The target was the ribosome-associated translation inhibitor RaiA from the Parcubacteria group, possibly just one domain of it.

Target sequence: MNINIKATNIELTPQIKDYVNEKISCLDRYFNNIIEARVEIGVDSKHHQKGEIFFCEANIKVPGKILRIRKGAKKLLKAIDKTKDHGKVVLRRHKEKIQGRPSKENQKAEERMEEIENEE

Starting nanobody, numbered sequentially rather than by an antibody scheme: QVQLQESGGGLVQAGGSLRLSCAASGSIFFYIQDDWDRQAPGKQRELVATILGNGLTIYADSVKGRFTISRDNAKNTVYLQMNSLKPEDTAVYYCNADFLSRGPKEYDYWGQGTQVTVSS

Structure prediction before any mutation:
């Protein structure tokens, strides 16, 4: 997939750019036809008092839809990780929805993905 | 492995100053972010200050104008200059850092903490 990165109120260093590319590219494992991901990272000045200083937002383009994920964290790298981990959940749910899987199986898969996401 | 060592804590009168240091040692790494956190007895750990690799700084409201975070990249050392100290600043101060090492892993490194006590 094509990955486009924008930084807001921070500098996009080569190390941070490589980290975002590495984490977001892993999402190809969970959905076959990701066209592009538009990723924004930065400082969210509204939430620094609540310990969610940094944010990561991914707009993941798939055929016929854009899936939006936004996560905040105390740490920049953590915000990126949380966005990737939730992207797995959202992409799996979307894949199962378009494949018409039975509700019981979808519920089990979602519960497992949510457990993995929360294990941090 | 990377190790963090805080120093510079101690007992000081209200209105006084201290300078905390946090030196990083160990494997080859790329600096991403440093935080100073503090924890007073019976309270939750709170963010005091953060600094990014490009020099962007963020402070808790309770310390703005009194505390300054800085970094010496050549020494892999982050500093917290604490001026106009108040009894409310009494806490254990912790250094927290993210470094990218040679692996793809994110690291959330913590020091052991240094006690700061501000007397009336």
């Amino acid at each position: 997939m094509n990955i486009n990165i924008k930084a807001t109120n921070i500098e996009l260093t080569p190390q941070i750019k490589d980290y975002v590319n590495e984490k977001i590219s892993c999402l190809d494992r969970y959905f076959n036809n990701i066209i592009e991901a538009r990723v924004e990272i930065g400082v969210d000045s509204k939430h620094h008092q609540k310990g969610e200083i940094f944010f990561c937002e991914a707009n993941i383009k798939v055929p016929g839809k854009i899936l939006r994920i936004r996560k905040g964290a105390k740490k920049l790298l953590k915000a990126i990780d949380k966005t990737k981990d939730h992207g797995k959940v959202v992409l799996r749910r979307h894949k199962e929805k378009i494949q018409g899987r039975p509700s019981k199986e979808n519920q089990k898969a979602e519960e497992r993905m949510e457990e993995i996401e929360n294990e941090e | 492995q990377v190790q963090l060592q805080e120093s510079g804590g101690g007992l000081v009168q209200a209105g006084g100053s201290l300078r905390l240091s946090c030196a990083a040692s160990g494997s080859i790494f790329f600096y991403i972010q440093d935080d100073w956190d503090r924890q007073a007895p019976g309270k939750q750990r709170e963010l005091v200050a953060t600094i990014l690799g490009n020099g962007l700084t963020i402070y808790a409201d309770s310390v703005k104008g009194r505390f300054t975070i800085s970094r010496d990249n050549a020494k892999n050392t982050v500093y917290l200059q604490m001026n106009s100290l108040k009894p409310e600043d009494t806490a254990v101060y912790y250094c927290n850092a993210d470094f990218l090492s040679r692996g793809p892993k994110e690291y959330d490194y913590w020091g052991q903490g240094t006690q700061v006590t501000v007397s009336s």

All structures and binding effects here were predicted from computer models of the interface, not measured.

The first candidate was Phe30Ile/Leu52Lys. In the nanobody, Phe30 of CDR1 rested against the target's Gln15, while Leu52 of CDR2 lay against its Ile10 and Phe54. Predicted affinity following the pair turned out far lower, and the starting design remained the parent. The model could no longer place the binder with confidence, so there were no new contacts to read. A charged lysine would plausibly be a poor neighbor for two hydrophobic side chains, but with both mutations made together, neither could be blamed alone.

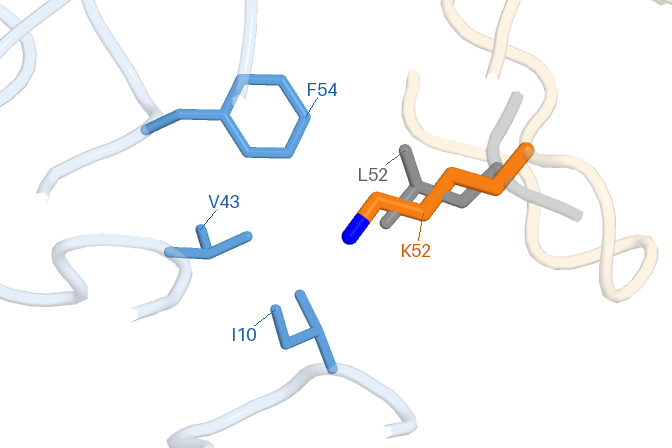
Leu52Lys beside the target's Ile10, Val43 and Phe54, with the old side chain in gray, the new one in orange and target residues in blue. These views use one predicted model apiece and draw its polar contacts as dashes; some don't hold up in repeat predictions, and the text doesn't count them.

Gly53Val added a side chain at a CDR2 position that had no consistent contact with the target. The change increased the binder's predicted affinity, and this candidate became the parent. The new valine settled against Ile16 on a target helix, although the binder's Leu100 lost touch with Gln15. The likely benefit was that a small, branched hydrocarbon covered nonpolar surface that glycine could not reach.

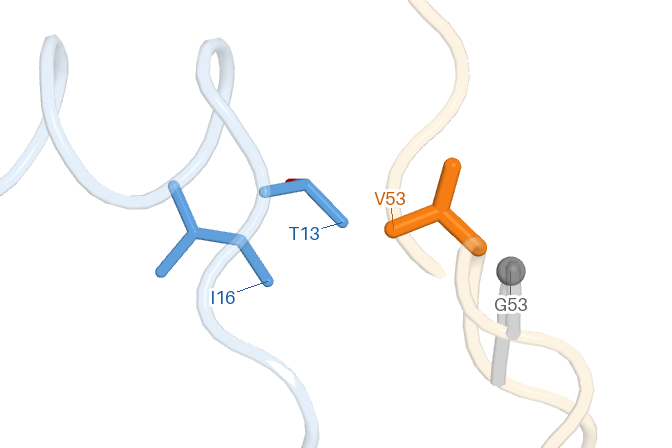
Gly53Val with the target's Thr13 and Ile16.

Phe30Gln exchanged the CDR1 ring lying against the target's Gln15 for a polar amide. Its computed consequence for complex formation was a loss, and it was dropped. Gln30 still touched Gln15, but contacts shifted elsewhere. The binder's Leu47 reached Lys74 and its Asn54 hydrogen-bonded to the backbone of Glu11, while Asp98 lost its packing against the target's Lys75 and Asp108 lost a salt bridge to that lysine. The broad, rigid ring may have seated the loop better than a flexible glutamine could.

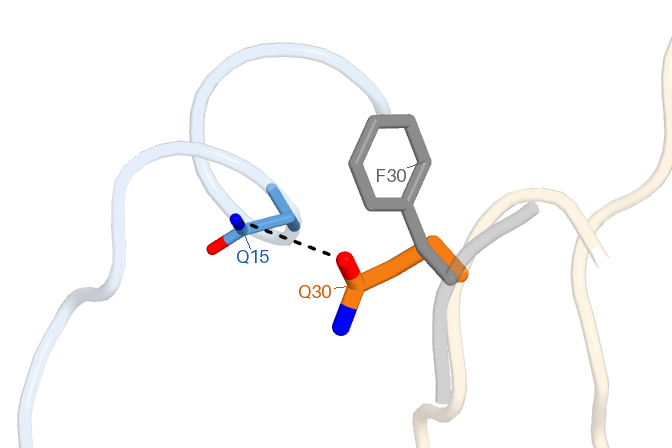
Phe30Gln with the target's Gln15.

Asn96Asp put a negative charge on the CDR3 residue that hydrogen-bonded to the target's Lys75. Given this mutation, the model expected greatly diminished binding, and the parent kept its asparagine. No reliable bound arrangement emerged. An acid beside a lysine looks attractive on paper, but the binder already brought Asp35, Asp37 and Asp98 to the target's Lys74 and Lys75. Another carboxylate may have crowded that cluster with negative charge, while also removing the amide's ability to donate a hydrogen bond.

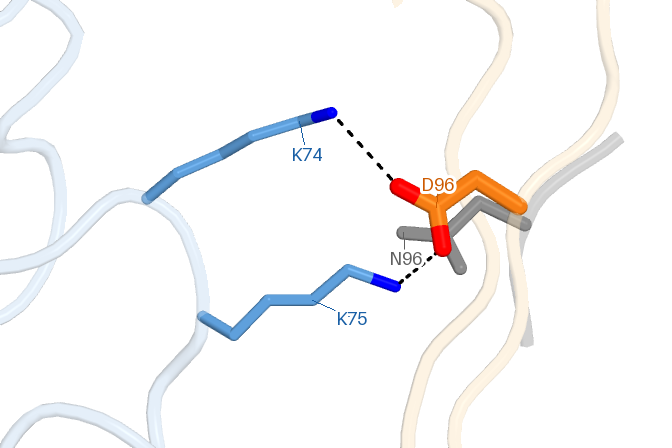
Asn96Asp with the target's Lys74 and Lys75.

Phe30Tyr/Tyr107Gln altered two aromatic residues. The binder's Phe30 sat against Gln15, and Tyr107 in CDR3 lay across the target's Leu77 and Asp81, hydrogen-bonding to the latter. Modelled affinity came out lower, so neither mutation was kept. Tyr30 stayed against Gln15 and added a hydrogen bond to it, but Gln107 held no lasting contact. The binder's salt bridge to Lys75 passed from Asp98 to Asp35, and CDR2 lost contacts with the target's Ile10 and Ile53. Removing the ring at 107 could have been the main cost, though the pairing left that unresolved.

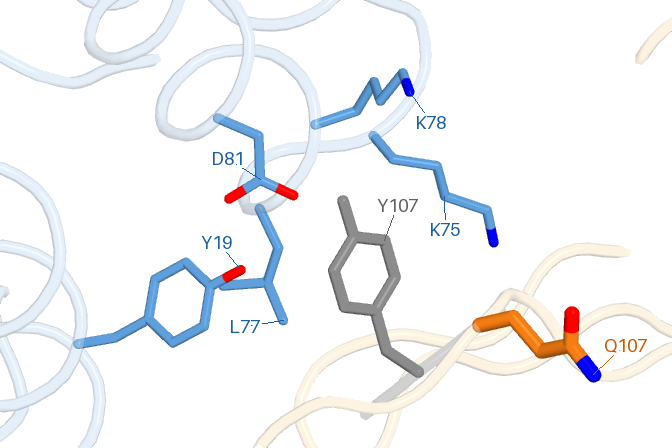
Tyr107Gln with the target's Tyr19, Lys75, Leu77, Lys78 and Asp81.

Leu56Asp replaced a CDR2 leucine that only grazed the target's Asn9, Ile10 and Val43. The change sharply decreased predicted affinity and was discarded. The model found no convincing way to dock this candidate. Such light contacts hardly explained so large an effect, but a carboxylate is costly to strip of water, and it may have been unwelcome so near Ile10 and Val43.

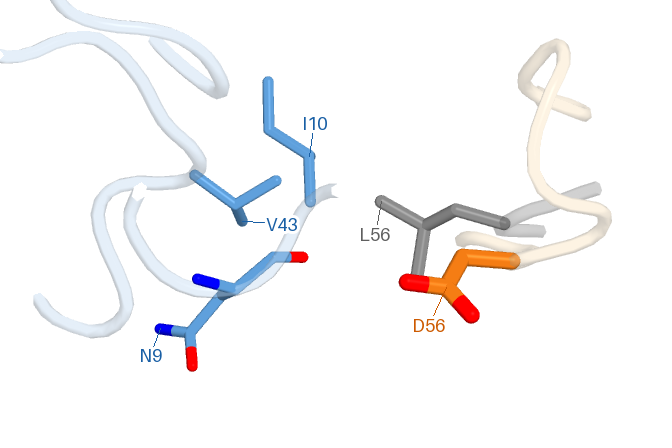
Leu56Asp with the target's Asn9, Ile10 and Val43.

Glu106Arg reversed a charge in CDR3, where the glutamate formed a salt bridge with the target's Lys23 but also sat near the like-charged Glu22. The computed effect on complex formation was a gain, making this the new parent. Arg106 lay along the target's Tyr19, Leu77 and Lys78 and formed a salt bridge with Asp81. Arginine's long stem and flat, charged tip probably suited this mix of nonpolar and acidic surface well enough to offset the nearby positive charge of Lys78.

The binder's other residues adjusted too. Pro104 met Tyr19, Leu100 regained Gln15, and Asp35 took over from Asp98 in the salt bridge to Lys75. Tyr107 gave up its contact with Leu77 and its hydrogen bond to Asp81, the same partners the arginine now engaged.

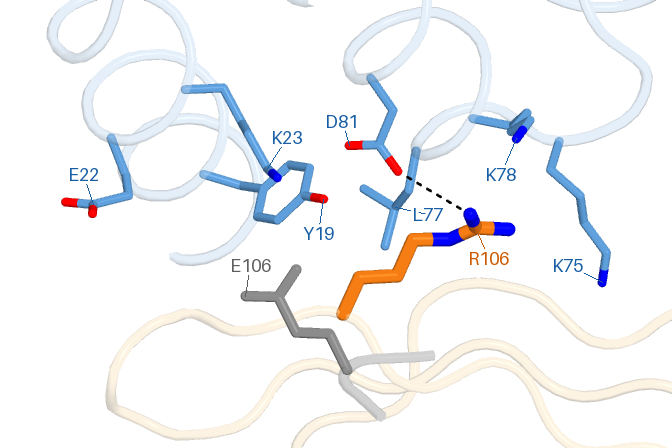
Glu106Arg with the target's Tyr19, Glu22, Lys23, Leu77, Lys78 and Asp81.

Ile28Asn made a CDR1 residue polar at a position with no regular partner on the target. The model expected essentially unaltered binding, and the parent stood. Asn28 found no partner either, which suggested that this position lay outside the working interface.

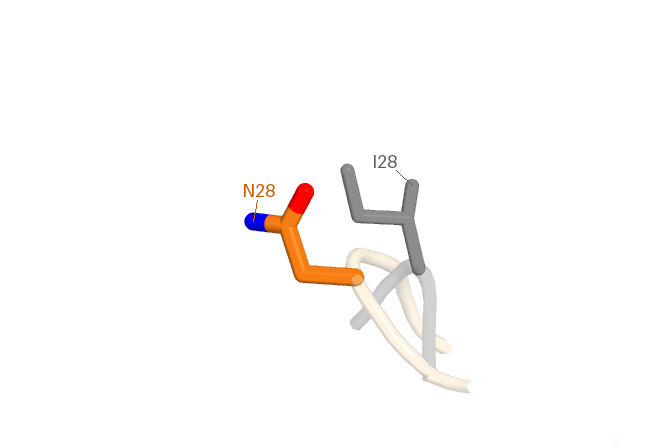
Ile28Asn, with no target residue close enough to be drawn.

Ile32Leu swapped one isomer for another in CDR1, where the isoleucine pressed against the target's helical Leu77. Predicted affinity turned out far lower, and Ile32 stayed. The complex could not be modelled with confidence. Since the two residues are equal in size and similarly hydrophobic, shape was the likely issue. Isoleucine branches right next to the backbone and leucine one carbon farther out, which may have spoiled a snug fit or changed the loop's conformation.

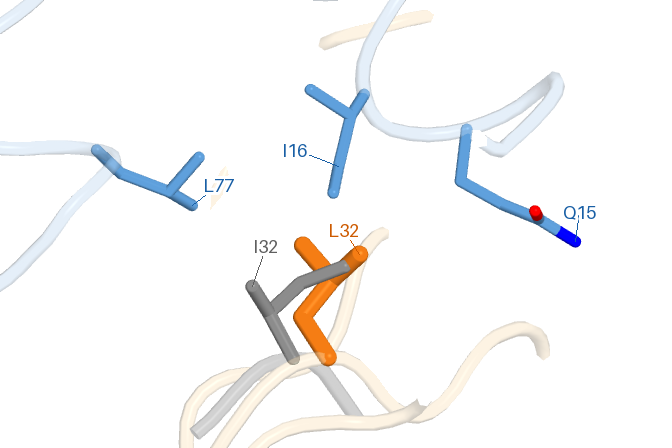
Ile32Leu with the target's Gln15, Ile16 and Leu77.

Leu52Ile made the opposite swap in CDR2, at the residue touching the target's Ile10 and Phe54. The change did not appreciably alter computed affinity and was not carried forward. Ile52 kept both contacts. This patch apparently accepted either branching pattern in a hydrophobic side chain, a freedom that position 32 had not shown.

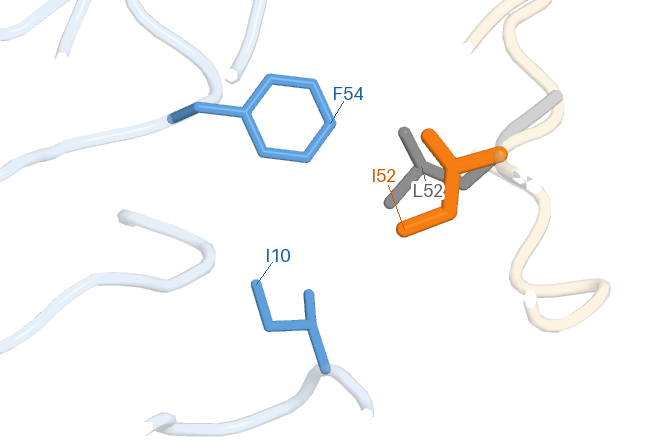
Leu52Ile with the target's Ile10 and Phe54.

Pro104Gly removed the CDR3 ring that sat against Asp18, Tyr19 and Glu22 on a target helix. The prediction showed no real difference in complex formation, so proline remained. Gly104 merely brushed Tyr19 and Glu22. The proline's contacts, and the stiffness it gave the loop, therefore seemed to contribute little overall.

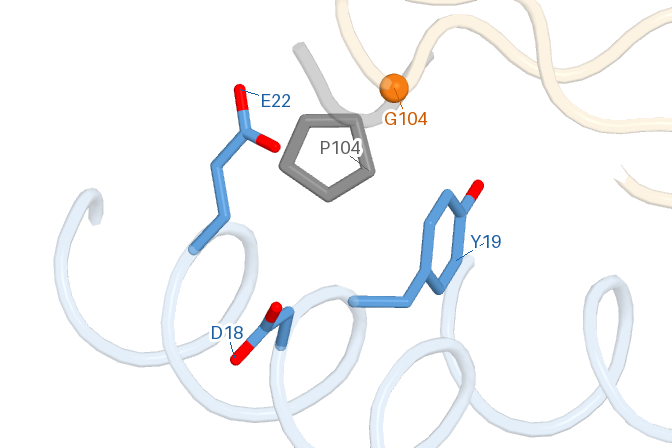
Pro104Gly with the target's Asp18, Tyr19 and Glu22.

Phe30Gln was then tried in the parent carrying Arg106, where the binder's Phe30 still leaned on the target's Gln15. The model expected diminished binding, and the mutation was again set aside. Gln30 kept the contact with Gln15, and this time nothing shifted elsewhere, so the contacts did not explain the loss. Seeing it in two backgrounds nevertheless strengthened the inference that phenylalanine offered something glutamine lacked.

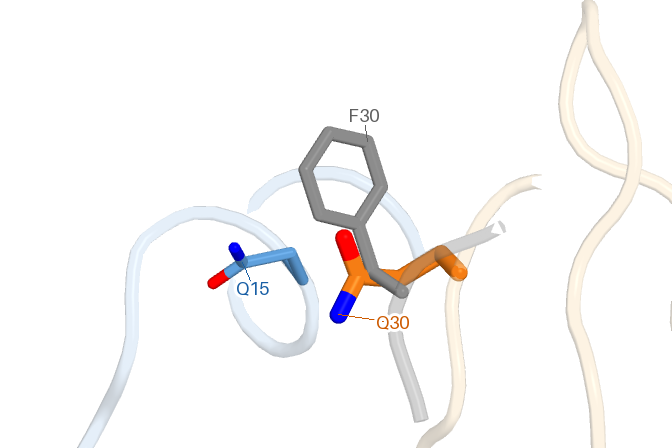
Phe30Gln in the Arg106 background, with the target's Gln15.

Asn54Gly/Ile58Val trimmed two CDR2 side chains. The binder's Asn54 had rested on the target's Glu11, and Ile58 on its Val43. Predicted affinity following the pair was higher, and both mutations passed into the parent. Gly54 only skimmed Glu11, while Val58 now met the target's His48 and Ile53. Three more contacts appeared: the binder's Ile32 with Ile16, Val53 with Thr13, and Leu56 with the target's Phe54. Less bulk, perhaps helped by glycine's backbone freedom, may have let the loop settle closer, but the contribution of each mutation could not be separated.

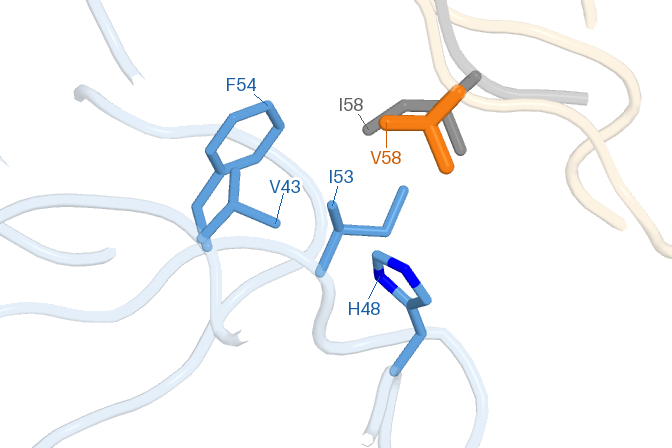
Ile58Val with the target's Val43, His48, Ile53 and Phe54.

Lys105Arg exchanged one basic residue for another at a CDR3 position without a stable target contact. The change left modelled affinity about where it was, and the parent was retained. Arg105 did not engage the target, and the binder's Ile32 lost its contact with Ile16. Unlike its neighbor at 106, this arginine apparently had no partner to make use of its charge.

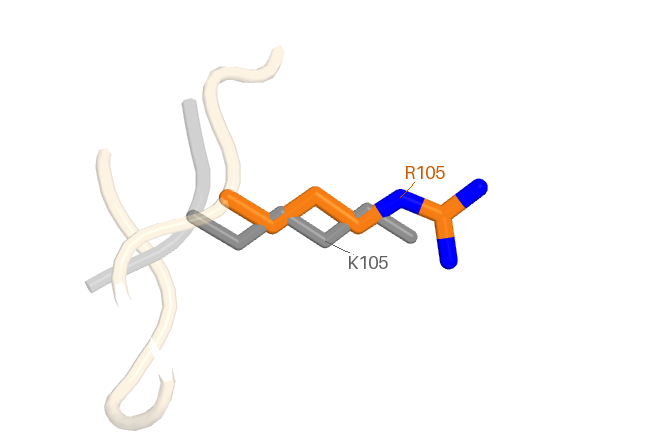
Lys105Arg, with no target residue close enough to be drawn.

Phe99Tyr added a hydroxyl to a CDR3 ring that made no persistent contact with the target. It made no clear difference to predicted complex formation and was not adopted. Tyr99 also stayed clear of the target, so the hydroxyl presumably had nothing there to bond with.

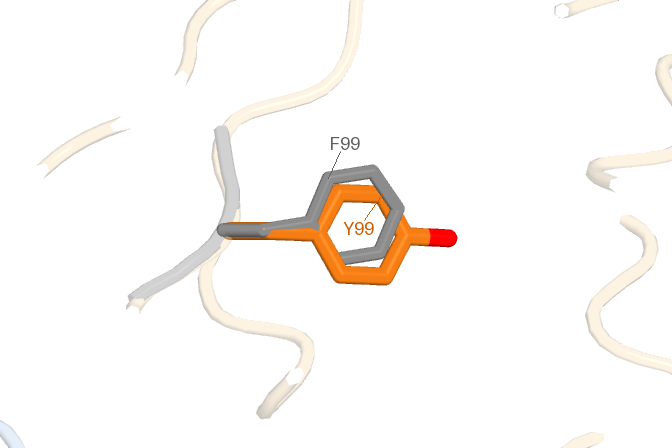
Phe99Tyr, with no target residue close enough to be drawn.

Leu56Ala/Gly103Ser shortened the CDR2 leucine that now touched the target's Phe54, and added a small side chain at a CDR3 position with no regular contact. Given both, the model expected roughly unaltered binding, leaving the parent in place. Ala56 touched the target's Ile10 instead, and Ser103 found no partner. Contacts of the binder's Ile32 with Ile16, Pro104 with Asp18, and Arg106 with Lys78 fell away. Alanine's acceptability hinted that aspartate's trouble at 56 had been its charge rather than its size, although both the parent and the accompanying mutation differed here.

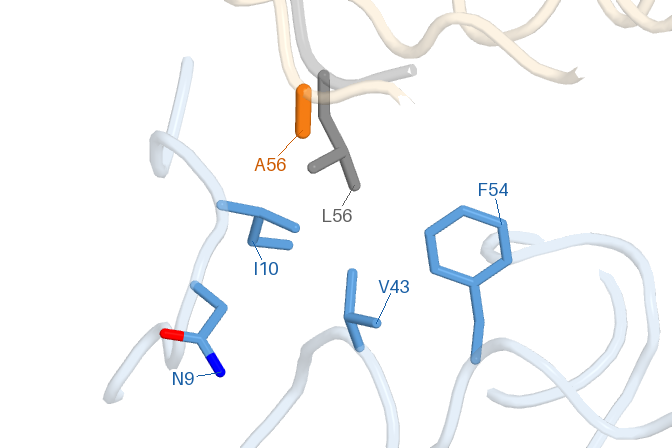
Leu56Ala with the target's Asn9, Ile10, Val43 and Phe54.

Pro104His placed a polar ring at the CDR3 position facing the target's Asp18, Tyr19 and Glu22. Computed affinity turned out about the same, and the parent kept its proline. His104 lay against Asp18 and hydrogen-bonded to Glu22, while the contact with Tyr19 disappeared, as did that of the binder's Ile32 with Ile16. With proline, glycine and histidine all faring alike, this position looked permissive.

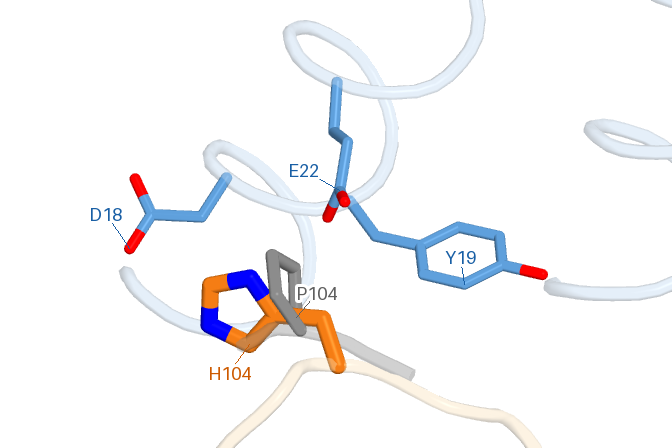
Pro104His with the target's Asp18, Tyr19 and Glu22.

The best design overall carried Gly53Val/Asn54Gly/Ile58Val/Glu106Arg. It was predicted to bind far better than the starting nanobody, with a confidently modelled interface.

Its sequence was: QVQLQESGGGLVQAGGSLRLSCAASGSIFFYIQDDWDRQAPGKQRELVATILVGGLTVYADSVKGRFTISRDNAKNTVYLQMNSLKPEDTAVYYCNADFLSRGPKRYDYWGQGTQVTVSS

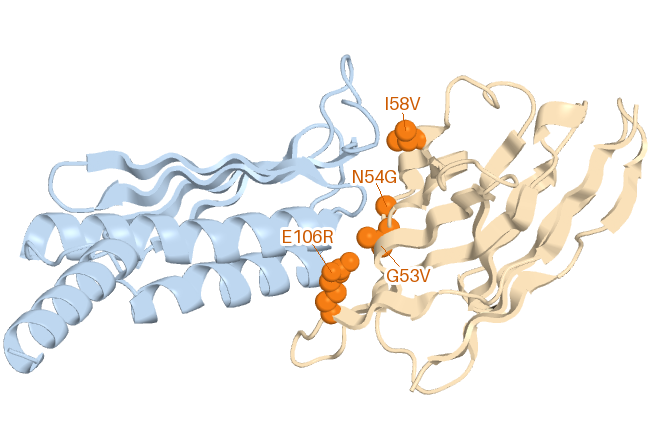
The whole final complex, with the target in pale blue, the binder in pale orange and the side chains that differ from the start as orange spheres.

On the target's helices, the predictions favored well-shaped hydrophobic side chains: the binder's Ile32 against Ile16 and Leu77, Val53 against Thr13 and Ile16, and Phe30 against Gln15, with Leu100 spanning Gln15, Tyr19 and Leu77. They also preferred arginine to glutamate at 106, where it could lie along Tyr19 and Leu77 and pair with Asp81.

Around the target's Ile10, Ile53 and Phe54, they favored a compact, largely nonpolar CDR2, with leucine or isoleucine at 52, an uncharged residue at 56, and Gly54 together with Val58. The target's Lys74 and Lys75 were held by salt bridges from the binder's Asp35 and Asp37, hydrogen bonds from Gln33 and Asn96, and contact with Asp98. Most of these residues were never varied, so their importance rested on the modelled contacts alone.

Binder positions 28, 99, 104 and 105 tolerated the substitutions tried. The predictions argued against aspartate at 56 or 96, leucine at 32 and glutamine at 30, and against the combinations Phe30Ile/Leu52Lys and Phe30Tyr/Tyr107Gln. Overall, they favored close nonpolar fit, with neutral Asn96 kept beside the target's lysines and a positive charge placed within reach of Asp81.